# Designing a minibinder against an AlpA family regulator

The target is an AlpA family transcriptional regulator from Pseudomonadota.

Target sequence: MKVDVNDIEGLRLLRIDSVLALLPIARSSWYRGIQDGRYPKPVKISSRSSAWRSSDIKELIEQLGNEN

Starting binder sequence: QPSEEEVAKATELILKVFKENGVEVVPGDAEDAAKMLLDEMEENPEASIEETAKALYPVLVIFGLPKEKTFEPAKRVVEVLAAQ

Backbone model:
């Protein structure tokens, strides 16, 4: 049974360390993927730091799982 | 993994160098960039200053720093860290 993305994942912003806990790749690989358009761009949390929407990360993980 | 002290020093350096060049960096973004930079230097100790700066520069641009004002300060940060 899959958890519905609309019910849970769109409610959080994830900092880089949290993203890498979910997708355990090198930091450089993450940023290179963003540059190449393969991974979602971050958003700003007001004037604090860059973060990623959890719904974007879930969609990415789902996409990667479907591609094998 | 870099120590908290190493990350703090590199973070402070990024903030200082970019401010001197008229560019404000959000402290959390500077810390995340510092972690990436230190990982890169540890994984590629034989890389030139320019090669290392080419790895740091796009991270800062992704964080929204102006493309035209980011590479030279990024290179300066790497130069200072490499001299230590």
């Amino acid at each position: 049974m899959k958890v519905d993305v609309n019910d849970i994942e769109g409610l959080r912003l994830l900092r880089i360390d949290s993203v890498l806990a979910l997708l355990p790749i090198a930091r450089s690989s993450w940023y290179r993927g963003i540059q190449d358009g393969r991974y979602p761009k971050p958003v700003k949390i007001s004037s604090r730091s860059s973060a990623w929407r959890s719904s974007d990360i879930k969609e990415l993980i789902e996409q990667l799982g479907n591609e094998n | 993994q870099p120590s908290e002290e190493e990350v703090a020093k590199a973070t402070e350096l990024i903030l200082k160098v970019f401010k001197e060049n008229g560019v404000e960096v959000v402290p959390g973004d500077a810390e995340d960039a510092a972690k990436m930079l230190l990982d890169e230097m540890e994984e590629n100790p034989e890389a030139s200053i320019e090669e290392t700066a080419k790895a740091l520069y796009p991270v800062l641009v992704i964080f929204g720093l102006p493309k035209e004002k980011t590479f030279e300060p990024a290179k300066r940060v790497v130069e200072v860290l490499a001299a230590q």

Every structure here, and every gain, loss or lack of change, is computed rather than measured.

## The edges of the target's strands

The first design makes the substitution V26Q in a binder loop, where Val26 rests against the target's Arg48. It is a poorer predicted binder than the starting design, which remains the incumbent. Gln26 still lies against Arg48, so the contacts do not explain the drop.

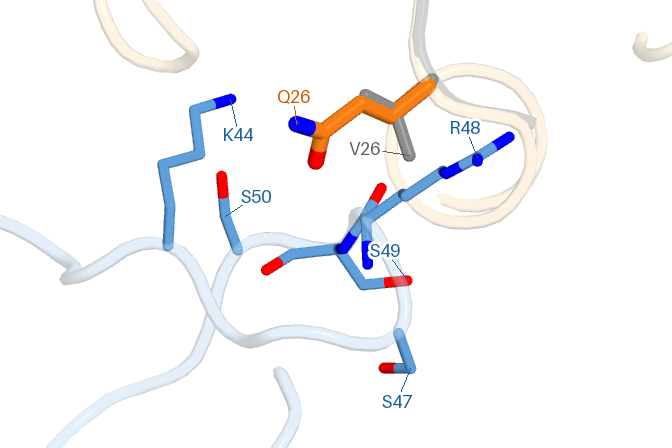
V26Q near target Ser47, Arg48 and Ser49, with the old side chain in gray, the new one in orange and target residues in blue. These views use one predicted model apiece and draw its polar contacts as dashes; the description keeps to bonds found in a majority of the models.

F63W changes a residue in binder helix 3 whose ring meets target Tyr31 and Ser50 and whose backbone hydrogen-bonds to target Lys44. The result is a far poorer predicted binder. It cannot be placed reliably on the target, perhaps because the larger indole does not fit the phenyl ring's space.

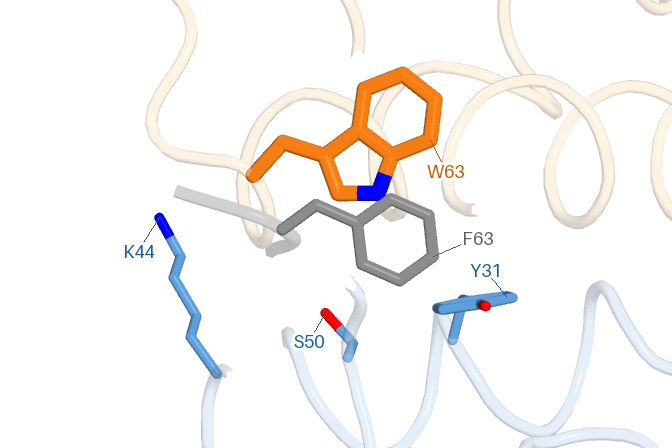
F63W with target Tyr31, Lys44 and Ser50.

In binder helix 2, G28I adds a side chain where glycine only grazes target Arg15 and Ser49. This gives a much poorer predicted binder, with no dependable docked arrangement. A bulky, branched residue probably keeps the start of this helix from approaching the target.

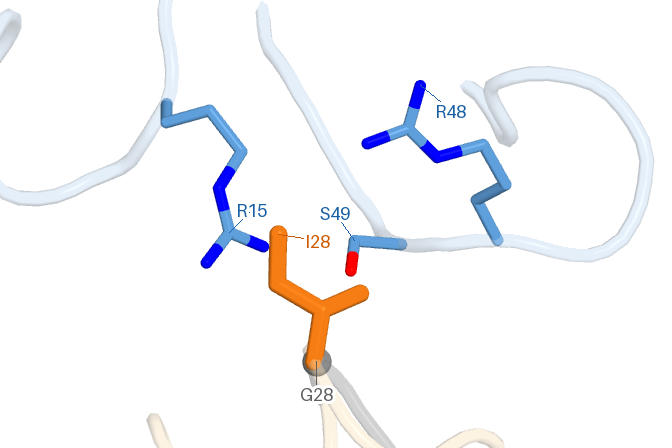
G28I laid onto the earlier design's pose, beside target Arg15, Arg48 and Ser49.

F63M replaces the binder's ring against target Tyr31 and Ser50 with a flexible hydrophobic chain. The design is a far poorer predicted binder, and its position on the target is uncertain. Hydrophobicity alone seems insufficient here, which suggests that shape matters.

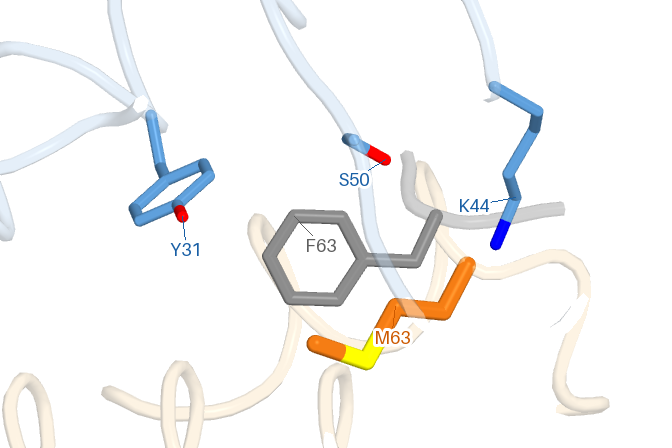
F63M with target Tyr31, Lys44 and Ser50.

## The target's helical face and the Arg48 loop

D39V removes the helix 2 carboxylate that forms a salt bridge with target Arg27. A poorer predicted binder results. Val39 makes no lasting contact, binder Asp32 picks up a bridge to Arg27, and binder Met36 trades its contact with target Tyr31 for one with Ser28. That rearrangement apparently cannot make up for the original ion pair.

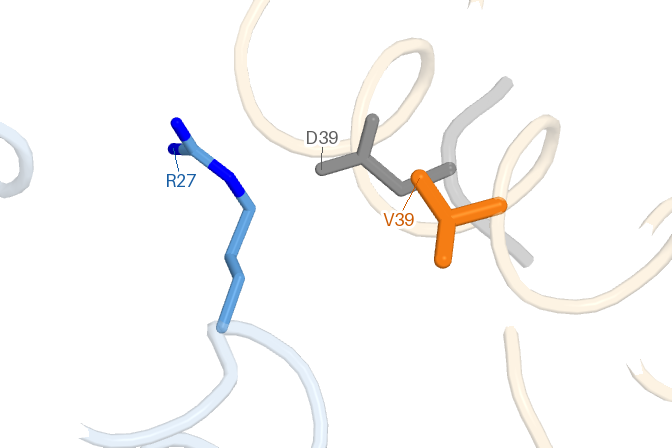
D39V opposite target Arg27.

In helix 3, P58N replaces a proline lying against target Gln35. This design is a better predicted binder and becomes the incumbent. Asn58 keeps the contact and adds a hydrogen bond to Gln35. The likely benefit is that an amide can satisfy a polar partner that proline can only lean on.

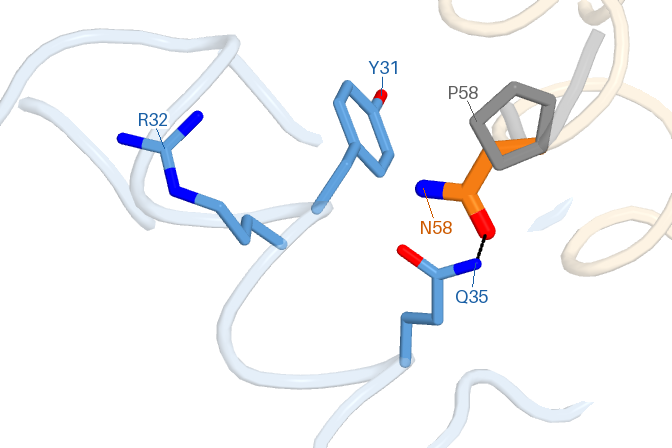
P58N with target Tyr31, Arg32 and Gln35.

V26G removes the side chain of the binder's loop valine, which in this incumbent touches target Ser47. It yields a better predicted binder and is carried forward with P58N. Gly26 only brushes target Ser47 and Arg48, but binder Pro27 now settles against Arg48, and binder Gly28 and Asp29 form main-chain hydrogen bonds with that arginine's backbone. Glycine's small size or flexibility probably lets the backbones meet in a way that valine and glutamine do not.

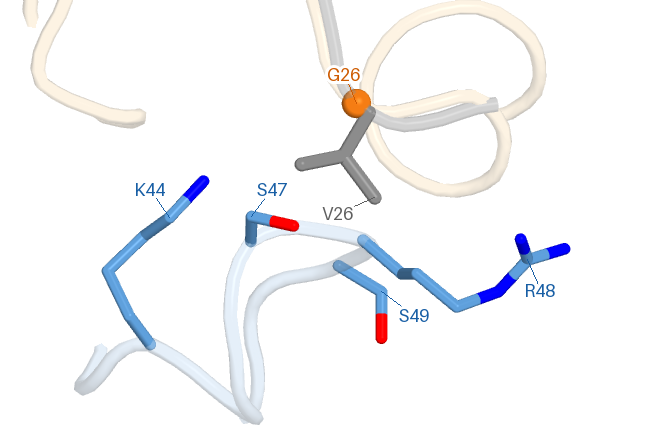
V26G with target Lys44, Ser47, Arg48 and Ser49.

## The charged patch around target Arg15

D32Q neutralizes a helix 2 aspartate that pairs with target Arg15 and touches Ile16. Against the incumbent, it is a far poorer predicted binder. The binder adopts a different pose, with Gln32 against target Leu11 and hydrogen-bonded to the backbone of Arg12 and Leu13. The Arg15 salt bridge may therefore help set the binder's register.

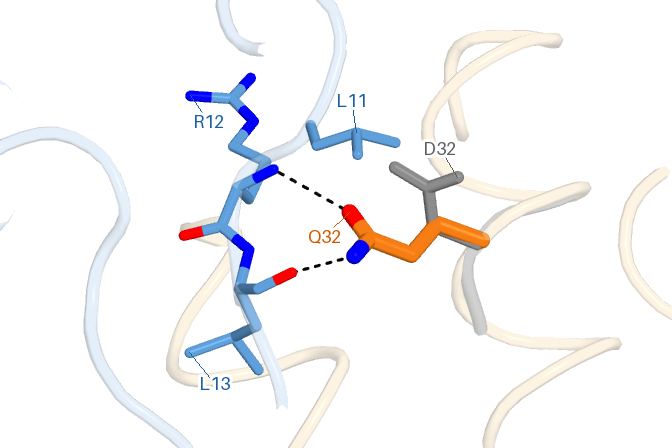
D32Q with target Leu11, Arg12 and Leu13, the old binder laid onto the new pose.

One turn along, K35R changes a binder lysine that bridges to target Asp17 and lies alongside Arg27. The design is about as good a predicted binder as the incumbent, which keeps its lysine. Arg35 retains the Arg27 contact without the Asp17 bridge, suggesting that this ion pair contributes little.

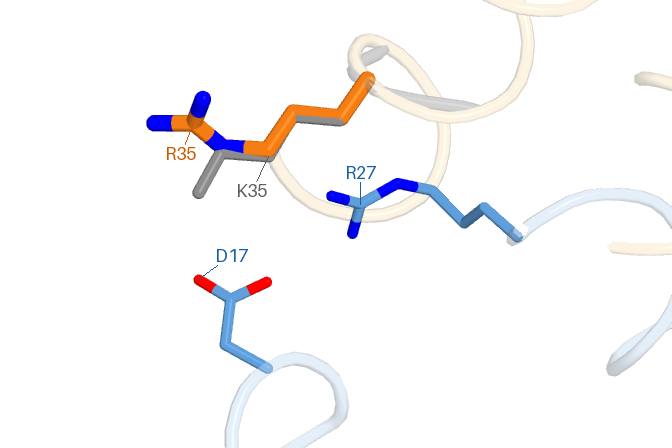
K35R with target Asp17 and Arg27.

D32E keeps the charge of the binder aspartate that meets target Arg15 and Ile16, but lengthens it by a methylene. This makes a much poorer predicted binder. Glu32 still touches Ile16, but leaves Arg15 for a salt bridge with target Arg27 and a hydrogen bond to Tyr31, while binder Lys35 loses its bridge to target Asp17. Taken with D32Q, this implies that the position needs both negative charge and aspartate's short reach.

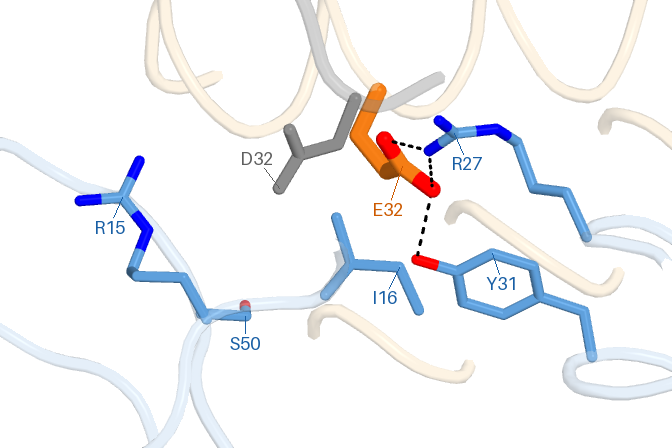
D32E among target Arg15, Ile16, Arg27 and Tyr31.

## The rims at target Gln35 and Ser49

N58F puts a ring in place of binder Asn58, which in the incumbent hydrogen-bonds to target Gln35 and the backbone of Tyr31. The design is a poorer predicted binder. Phe58 touches Gln35 without those hydrogen bonds, much as proline did, supporting the idea that asparagine's advantage is polar.

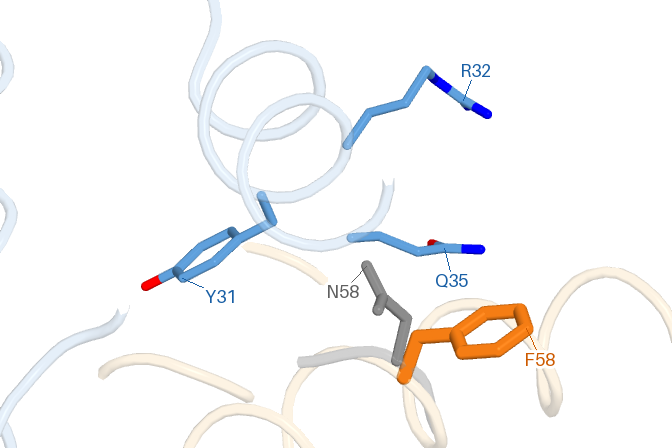
N58F with target Tyr31, Arg32 and Gln35.

G28S adds a small polar side chain to binder Gly28, whose main chain now bonds to that of target Arg48. It comes out a poorer predicted binder. Ser28 touches and hydrogen-bonds to target Ser49, and binder Phe63 regains a backbone bond to target Lys44, but the link from position 28 to Arg48 is gone. Even a small side chain seems to disturb the close approach.

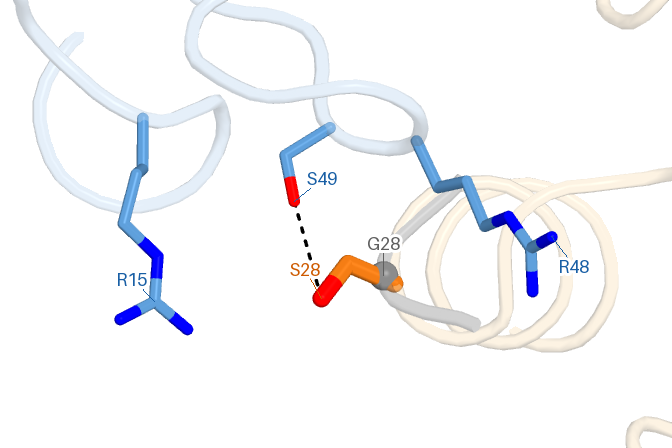
G28S beside target Arg15, Arg48 and Ser49.

G28H places an imidazole on the same binder glycine, the backbone partner of target Arg48. This too is a poorer predicted binder. His28 preserves the main-chain bond and lies against target Arg48 and Ser49, so lost contacts are no explanation. With isoleucine and serine also disfavored, the position may need glycine's compactness or conformational freedom.

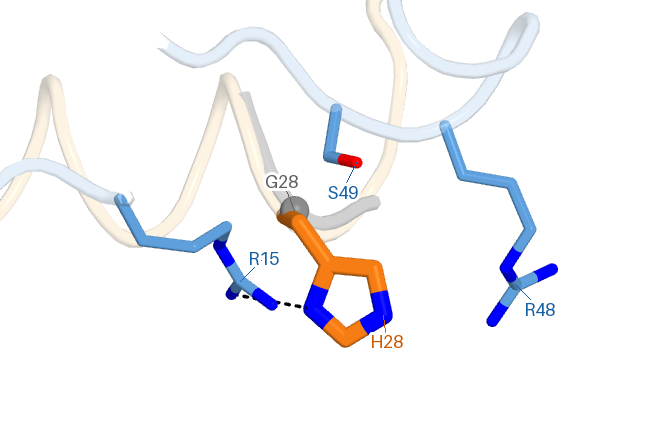
G28H beside target Arg15, Arg48 and Ser49.

## Around target Arg27 and Tyr31

In the middle of helix 2, M36N replaces a methionine lying across target Arg27 and Tyr31. The design is a better predicted binder and takes over as incumbent, retaining P58N and V26G. Asn36 keeps those contacts and hydrogen-bonds to the backbone of target Ser28. Binder Glu40 now also touches Ser28 and forms a salt bridge with target Arg32. The shorter, polar side chain plausibly lets this stretch of helix sit closer.

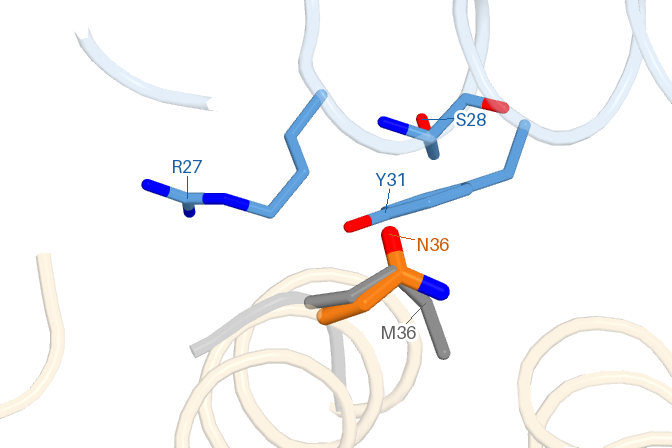
M36N with target Arg27, Ser28 and Tyr31.

D39I exchanges the binder aspartate paired with target Arg27 for a branched hydrocarbon. The outcome is a far poorer predicted binder. Ile39 scarcely reaches Arg27, binder Glu40 loses target Ser28 and Arg32, and binder Glu43 loses a hydrogen bond to Ser28. As with valine, the missing charge is the likely cause, and here the neighboring polar contacts appear to depend on it.

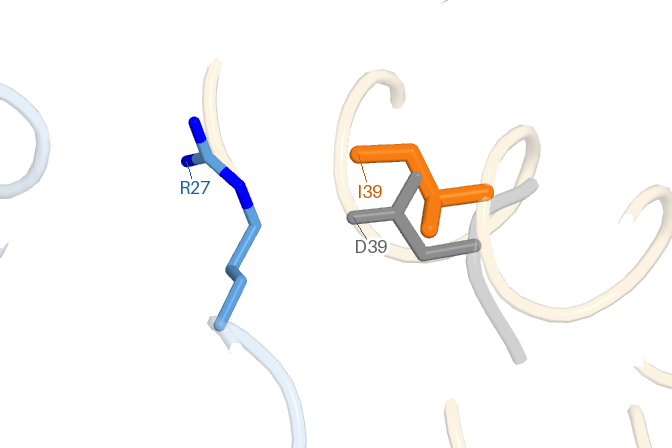
D39I opposite target Arg27.

E40K reverses the charge of the binder glutamate that touches target Ser28 and pairs with Arg32. This is a poorer predicted binder than the incumbent. Lys40 finds no stable partner and binder Glu43 lets go of Ser28, although binder Phe63 recovers its backbone bond to target Lys44. A cation is presumably unwelcome on this arginine-rich face.

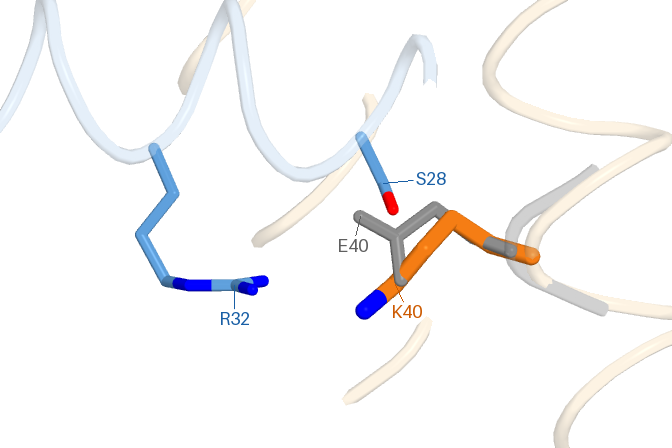
E40K with target Ser28 and Arg32.

F63D puts a carboxylate where the binder's phenyl ring meets target Tyr31 and Ser50. It produces a poorer predicted binder. Asp63 hydrogen-bonds to Ser50 and, through its backbone, to target Lys44, but no longer touches Tyr31. These polar contacts may partly offset the missing ring. The penalty is milder than for tryptophan or methionine, though those were made in an earlier incumbent.

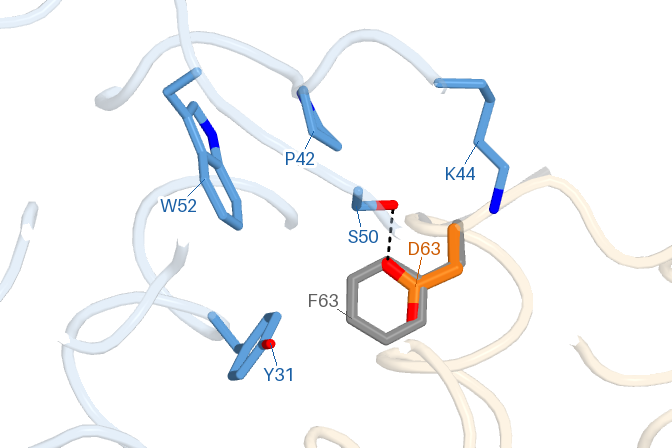
F63D among target Tyr31, Pro42, Lys44, Ser50 and Trp52.

N36Y enlarges the binder asparagine that touches target Arg27 and Tyr31 and bonds to the backbone of Ser28. The design is a poorer predicted binder. Tyr36 lies against the same residues without the hydrogen bond, binder Lys35 loses target Arg27, and binder Glu40 loses target Ser28 and Arg32. Like methionine, tyrosine probably holds the helices too far apart for Glu40 to engage.

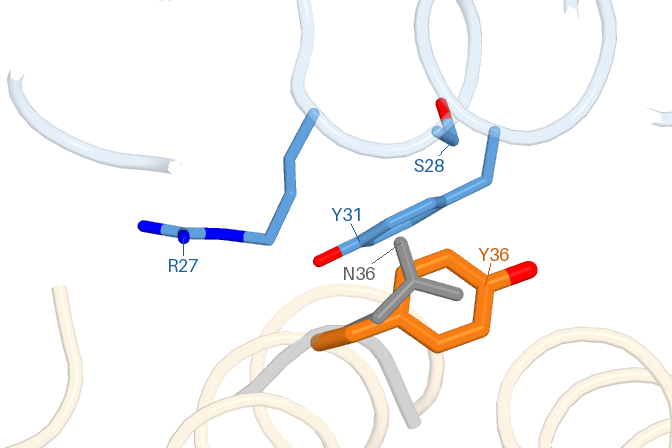
N36Y with target Arg27, Ser28 and Tyr31.

## The whole interface

The best design overall carries V26G, M36N and P58N. It is a far better predicted binder than the starting design, and its interface is modelled with confidence.

Final binder sequence: QPSEEEVAKATELILKVFKENGVEVGPGDAEDAAKNLLDEMEENPEASIEETAKALYNVLVIFGLPKEKTFEPAKRVVEVLAAQ

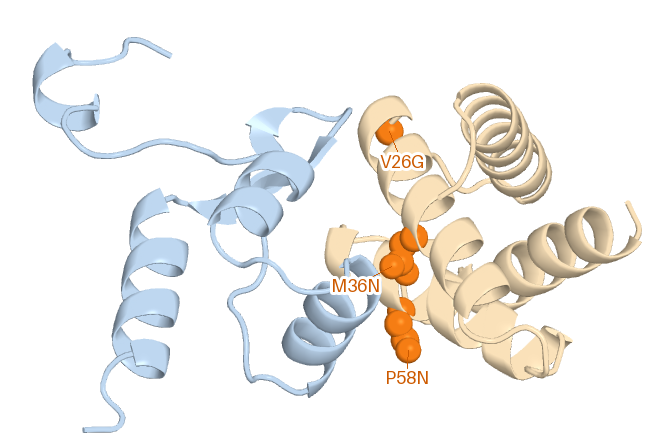
The final complex, with the target in pale blue, the binder in pale orange and the side chains that differ from the start as orange spheres.

The predictions favor a binder that presents acidic side chains to this target's basic surface. Binder Asp32 pairs with target Arg15, Asp39 with Arg27, and Glu40 with Arg32. Binder Asp29, never varied, pairs with target Lys44 and hydrogen-bonds to Ser50. Geometry appears to matter alongside charge, since glutamate cannot stand in at position 32, whereas position 35 accepts lysine or arginine.

They also favor small residues where the chains approach closely. Glycines at binder positions 26 and 28 suit the backbone pairing with target Arg48, and asparagines at 36 and 58 supply hydrogen bonds to target Ser28 and Gln35. Helix 3 provides hydrophobic contact around target Tyr31 through binder Val59 and Ile62, both left unvaried, and Phe63, which is preferred to every replacement tried.

The predictions argue against a side chain at binder position 28, hydrophobic residues at 39, a positive charge at 40, and aromatic rings at 36 or 58. They favor judging each substitution by its neighbors too, since a smaller side chain can let the surrounding residues reach the target.